A lone phenylalanine, set on a strand near a lysine-rich helix, marks the site on the Vibrio thiamine biosynthesis protein ThiS that this antibody Fv faces. The structures are computed, and every statement about binding comes from assessing those models, not from measurement.

Target: MNEVVVTINDKLTNIGMESSLIEVLDEQGIPSEGCAIALNNKVIPKSKWNTIQIQKGDTLSVFRAIAGG

Starting antibody: VH: QVELVQSGAEVKKPGESLKISCKGSGYTSDYYKDGWVRQAPGKGLEWMGEIIPILGTTEYSPSFQGQVTISADKSISTAYLQWSSLKASDTAMYYCARGYLGDTYFEYWGQGTLVTVSS VL: DIALTQPASVSGSPGQSITISCTGTSSDVDGLDYVSWYQQHPGKAPKLMIYEASKRASGVSNRFSGSKSGNTASLTISGLQAEDEADYYCSSDGDSEDSLVFGGGTKLTVL

Folding the sequences together gives this model.
Amino acid sequence: MNEVVVTINDKLTNIGMESSLIEVLDEQGIPSEGCAIALNNKVIPKSKWNTIQIQKGDTLSVFRAIAGG
Amino acid sequence: QVELVQSGAEVKKPGESLKISCKGSGYTSDYYKDGWVRQAPGKGLEWMGEIIPILGTTEYSPSFQGQVTISADKSISTAYLQWSSLKASDTAMYYCARGYLGDTYFEYWGQGTLVTVSS
Amino acid sequence: DIALTQPASVSGSPGQSITISCTGTSSDVDGLDYVSWYQQHPGKAPKLMIYEASKRASGVSNRFSGSKSGNTASLTISGLQAEDEADYYCSSDGDSEDSLVFGGGTKLTVL
């Protein structure tokens, strides 16, 4: 019951309260391999995905990279 | 194959401006970052900052914030590093490097541009 | 911001193994999962050798391997060859606004 609303690729989405970025990716079925994430227009390096917490009103942009390269 | 080609060596005097370039070819994704790395003579590598052209965002190392301007023209796959007023201490080799925008490393490197600033 | 400490020099004989250390300031051990290693021959650009602590970059010999333990990442070169003589830099993402920090570099001499 504890959920907050965020925007993921321009779509309002409910996520669990106090979710880390990596947990949000898991909940949304977004594979962590081969993508990059911007939180509020700032790219978050993979090394910080398990520590950054997503808050009410945050905007996530998910970019699908070309494998290799 | 991916290649980064930098502009040629520069010899300048203190107080002069300079803009050097790094042109990429063969990279097939728009989701890249271009970084600039300084190496003073006989010294190690220092990350100066980077630009993500698809987002239009630039990050600077605190040591270089306000000292240089990083810019890009994504239509020609080119990044720029620019000084408004060079100092003798800017004498160094400058490398550009390219990686995937979400990574903590750079897979591709330019050949370097030697900048010499002499009084 | 994080600092990465490397020995100034390391040496080894052809055919032997050597290890170059990269020690972080220790508040976030998980940051060393994203250490990369670069090789730089004199007058040449750096070349990516290892990323994400232990993954070899494309085209890099399996003689190069990376690992971590505690707040120290290590680059190991087995079957040492004269061409391995170069400077080696570790790197990691920074704690704050910096997106990359380099270690001070290690000169490898092959005797």

Residues are numbered sequentially along each chain. In the starting model, the heavy chain covers target Ala36, Val43 and Phe63, while the light chain meets target Lys42 and the helix residues Lys46, Ser47 and Lys48. Each design is compared with the parent sequence, the best so far, and its mutations are carried forward only if it improves on that parent.

With phenylalanine in place of heavy Leu55, predicted binding is unchanged. This CDR-H2 leucine rests against target Phe63, and the ring also reaches Val43. Heavy Tyr31 loses contact with target Arg64, which may offset the added packing.

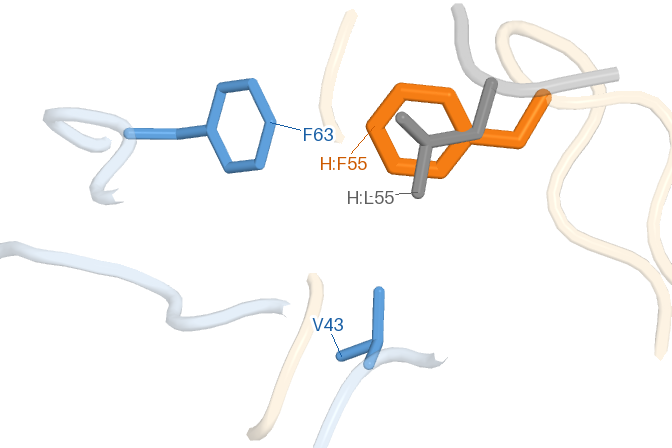
Phenylalanine (orange) in place of heavy Leu55 (gray), with target Val43 and Phe63 in blue. Throughout, dashed lines are the polar contacts of just the one model drawn; the text goes by what most predictions agree on, which may be fewer bonds.

Aspartate in place of heavy Thr104, together with proline in place of light Asp93, improves predicted binding. In CDR-H3, the threonine only grazes target Pro45 and Ser47, whereas aspartate hydrogen-bonds to the serine's side chain and backbone. In CDR-L3, proline trades a hydrogen bond to that serine for packing. The heavy chain seems to take over the polar role, though neither mutation can be credited alone. Both enter the parent sequence.

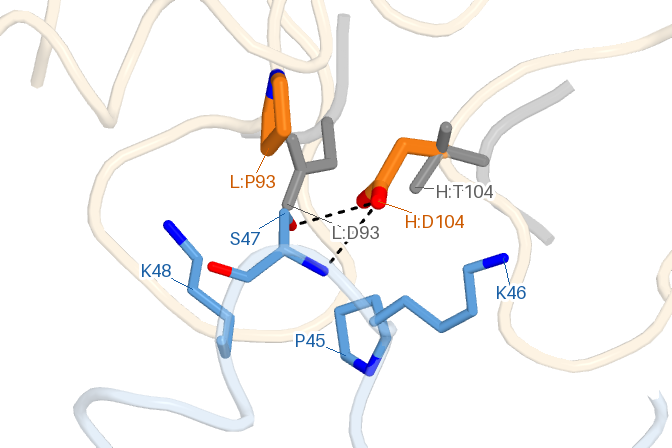
Aspartate in place of heavy Thr104 and proline in place of light Asp93, with target Pro45, Lys46, Ser47 and Lys48.

Aspartate in place of light Ser96 is predicted to be tolerated, without gain. Either residue at this CDR-L3 position merely brushes target Lys48, so the added negative charge forms no salt bridge.

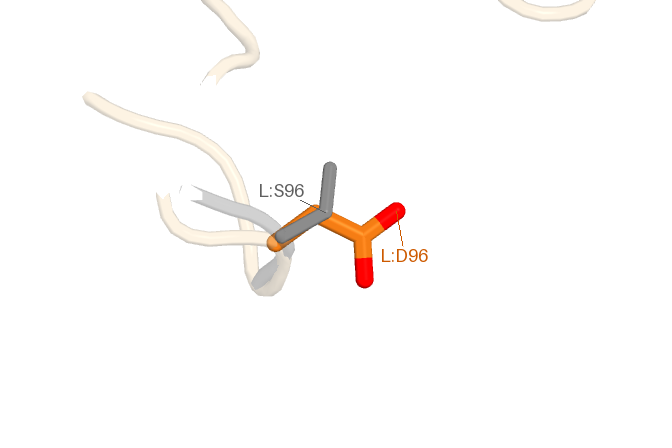
Aspartate in place of light Ser96, with no target residue near enough to draw.

Leucine in place of light Asp98 leaves predicted binding unchanged. The CDR-L3 aspartate lies at the fringe of target Lys42 and Val43, and leucine makes no lasting contact, so there appears to be little to lose.

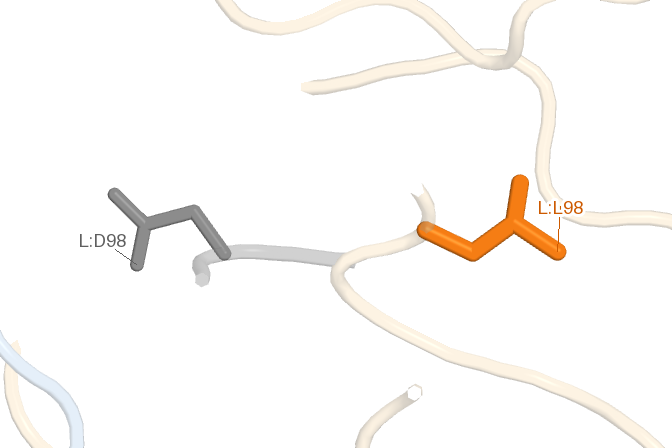
Leucine in place of light Asp98, with the old binder overlaid on the new pose and no target residue within drawing range.

A design with glutamate in place of heavy Asp103 is predicted to bind better. The CDR-H3 aspartate has no stable partner, but glutamate forms a salt bridge with target Lys46, probably because its extra methylene brings the same charge within reach. Heavy Tyr31 also gains contact with target Ile66, while heavy Asp104 loses its bond to the target Ser47 backbone. The glutamate is carried forward.

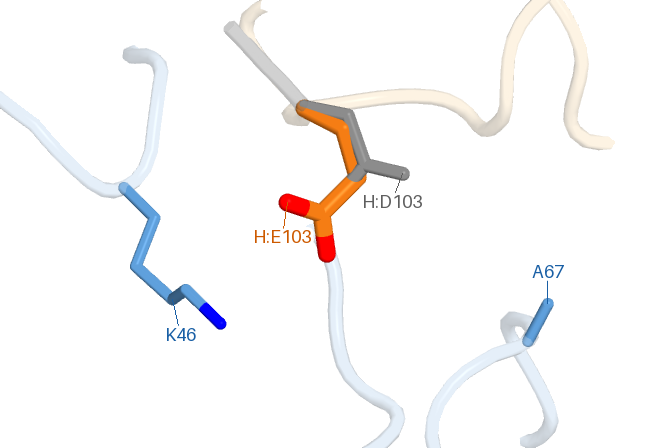
Glutamate in place of heavy Asp103, with target Lys46 and Ala67.

Tryptophan in place of heavy Glu103 reduces predicted binding. The salt bridge to target Lys46 disappears, and the indole only skims Cys35. Light Lys55 now lies close to target Lys46, pairing like charges, and heavy Tyr31 and Tyr100 lose contact with target Ile66 and Ala67, respectively. Bulk seems a poor substitute for a well-placed charge, and glutamate stays.

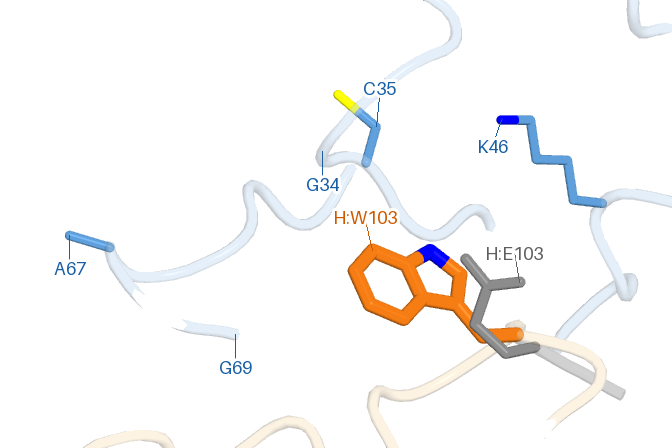
Tryptophan in place of heavy Glu103, with target Gly34, Cys35, Lys46, Ala67 and Gly69.

With isoleucine in place of heavy Leu55, predicted binding stays about the same. In the current parent sequence, leucine is only loosely associated with target Asn41, Val43 and Phe63. Isoleucine settles against the phenylalanine, but this contact brings no evident benefit, and leucine remains.

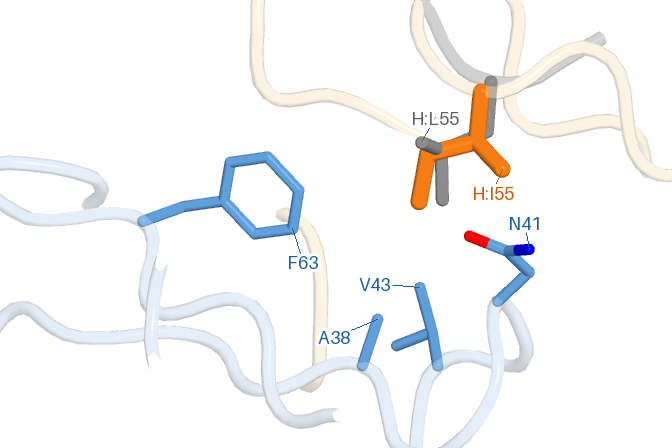
Isoleucine in place of heavy Leu55, with target Ala38, Asn41, Val43 and Phe63.

Asparagine in place of light Asp98 is predicted to be advantageous. The aspartate by now forms a salt bridge with target Lys42, which asparagine exchanges for a hydrogen bond to the target Val43 backbone. An amide can donate a hydrogen bond, unlike the side chains of aspartate or leucine, which may explain the preference. Asparagine joins the parent sequence.

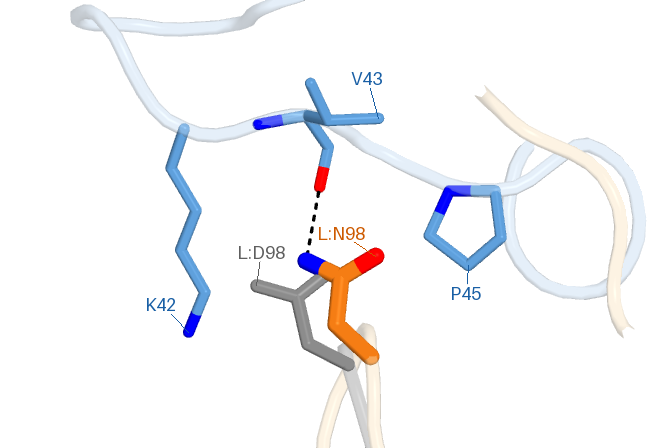
Asparagine in place of light Asp98, with target Lys42, Val43 and Pro45.

Leucine in place of heavy Asp104, combined with glutamine in place of light Ser96, greatly reduces predicted binding. Leucine leans on target Pro45 but cannot keep the hydrogen bond to Ser47, and glutamine loses the faint contact with target Lys48. Backbone hydrogen bonds from heavy Gly102 to target Lys46 and from light Gly94 to target Lys48 also vanish. Disruption of this polar network is a likely cause, although the mutations are not tested separately. Neither is kept.

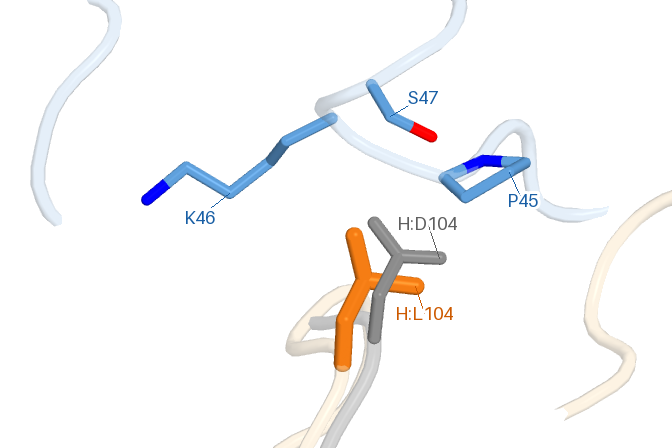
Leucine in place of heavy Asp104, with target Pro45, Lys46 and Ser47.

A design with arginine in place of heavy Ile52 and histidine in place of light Tyr34 is predicted to bind much worse. In CDR-H2, arginine still touches target Val43, but puts a charge beside a nonpolar surface. In CDR-L1, tyrosine spans target Lys46 and Ser47, while the smaller histidine retains only the serine. The bridge from heavy Glu103 to target Lys46 breaks, despite new heavy-chain packing against target Ala65 and Phe63. Either mutation could be responsible, and both are dropped.

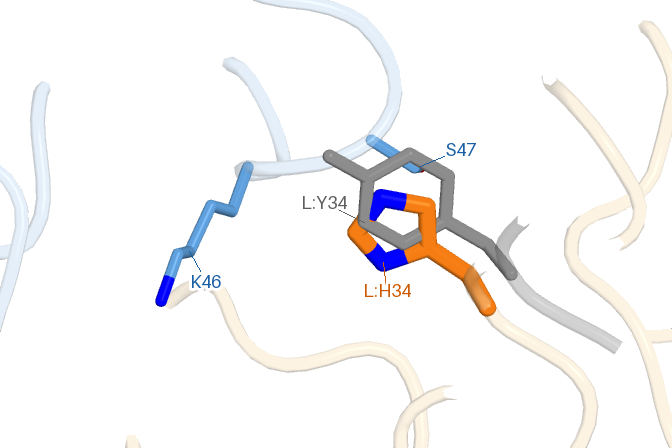
Histidine in place of light Tyr34, with target Lys46 and Ser47.

Valine in place of heavy Leu101, paired with arginine in place of light Gly94, is predicted to be severely damaging. Valine preserves the CDR-H3 contacts with target Ala36 and Val43. In CDR-L3, arginine loses glycine's backbone hydrogen bond to target Lys48, and light Glu97 parts from target Lys42. A bulky cation plausibly fits badly among these lysines, though a cost from valine cannot be excluded. The parent sequence stands.

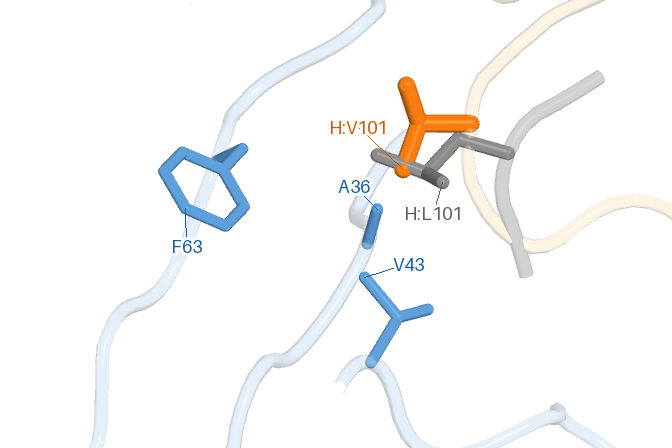
Valine in place of heavy Leu101, with target Ala36, Val43 and Phe63.

With glycine in place of heavy Tyr27 and phenylalanine in place of heavy Gly102, predicted binding is sharply reduced. Position 27, in CDR-H1, has no persistent target contact either way. The new CDR-H3 ring lies against target Gly34, Cys35, Ala36 and Ala65, and the backbone bond to target Lys46 survives, yet heavy Glu103 loses its salt bridge. The ring may shift the loop, or removing the tyrosine may unsettle the antibody itself. Both mutations are discarded.

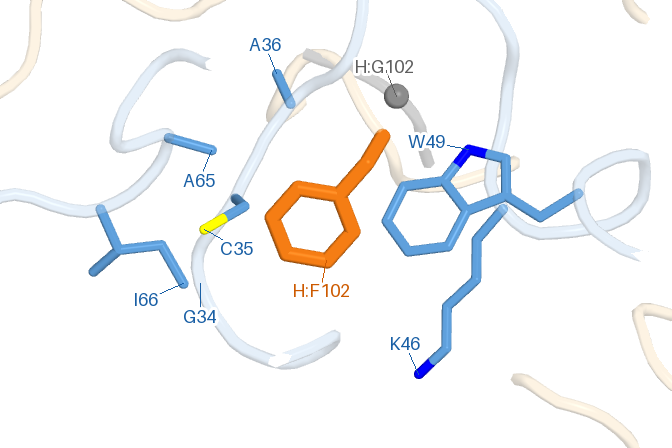
Phenylalanine in place of heavy Gly102, with target residues including Gly34, Cys35, Ala36, Lys46 and Ala65.

Arginine in place of light Ser96 is predicted to be tolerated but no better. Like serine, it hardly reaches target Lys48. Light Lys55 gains a salt bridge to target Glu33 and light Glu97 gains packing against target Lys42, so the contacts do not explain the lack of improvement. Serine stays.

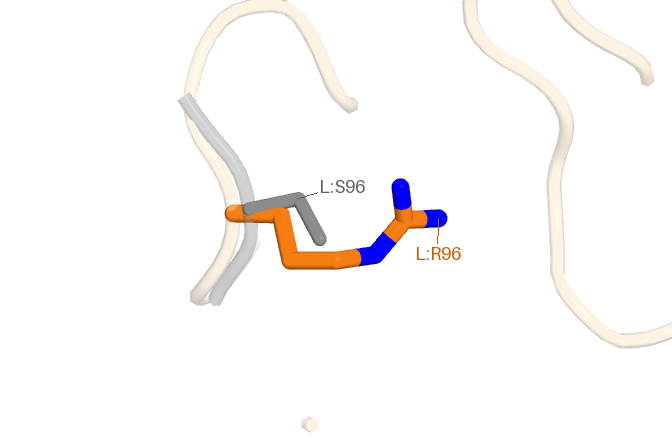
Arginine in place of light Ser96, with no target residue close enough to show.

Alanine in place of heavy Thr28 leaves predicted binding unchanged. This CDR-H1 threonine makes only glancing contact with target Ala67 and Gly69, and losing it seems to cost little. The mutation is not retained.

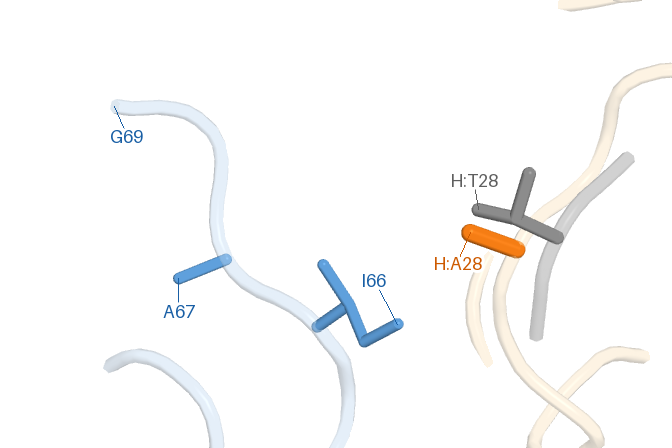
Alanine in place of heavy Thr28, with target Ile66, Ala67 and Gly69.

With valine in place of heavy Ile52, predicted binding is improved. Both side chains sit against target Val43, and heavy Leu55 now also meets target Asn41. Trimming one carbon may let CDR-H2 settle more closely while keeping its nonpolar character. Valine is kept.

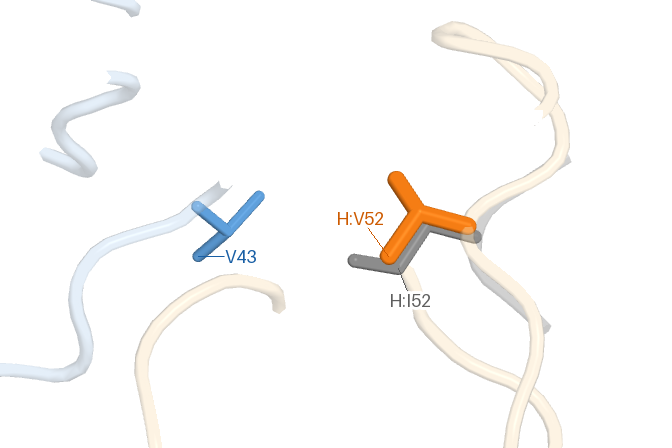
Valine in place of heavy Ile52, with target Val43.

This design is the best overall, carrying heavy Val52, Glu103 and Asp104 with light Pro93 and Asn98. It is predicted to bind far better than the starting antibody, with moderate confidence in the modelled interface.

Final antibody: VH: QVELVQSGAEVKKPGESLKISCKGSGYTSDYYKDGWVRQAPGKGLEWMGEIVPILGTTEYSPSFQGQVTISADKSISTAYLQWSSLKASDTAMYYCARGYLGEDYFEYWGQGTLVTVSS VL: DIALTQPASVSGSPGQSITISCTGTSSDVDGLDYVSWYQQHPGKAPKLMIYEASKRASGVSNRFSGSKSGNTASLTISGLQAEDEADYYCSSPGDSENSLVFGGGTKLTVL

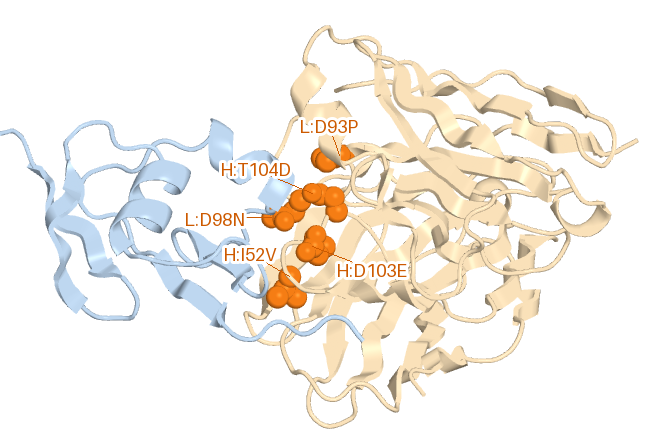
The whole final complex, with the target pale blue, the binder pale orange and the mutated side chains as orange spheres.

The predictions favor a binder that meets the target helix with precisely placed acids and backbone hydrogen bonds. Target Lys46 pairs with heavy Glu103, where glutamate outperforms aspartate, as well as with light Glu52 and the backbone of heavy Gly102. Target Ser47 takes a hydrogen bond from heavy Asp104 and packing from light Tyr34 and Pro93. Nearby, light Gly94 bonds to target Lys48, light Glu97 pairs with target Lys42, and an amide at light 98 suits the target Val43 backbone.

On the nonpolar patch, the models favor modest aliphatic side chains, heavy Val52 and Leu101, over target Val43, with heavy Tyr31 and Tyr100 covering target Phe63 and the tail beyond it. Heavy 28 and 55 and light 96 accept the single mutations tried without predicted gain. The changes to avoid are those that break the salt bridge to target Lys46 or the hydrogen bonds along the helix, even when they add hydrophobic contact.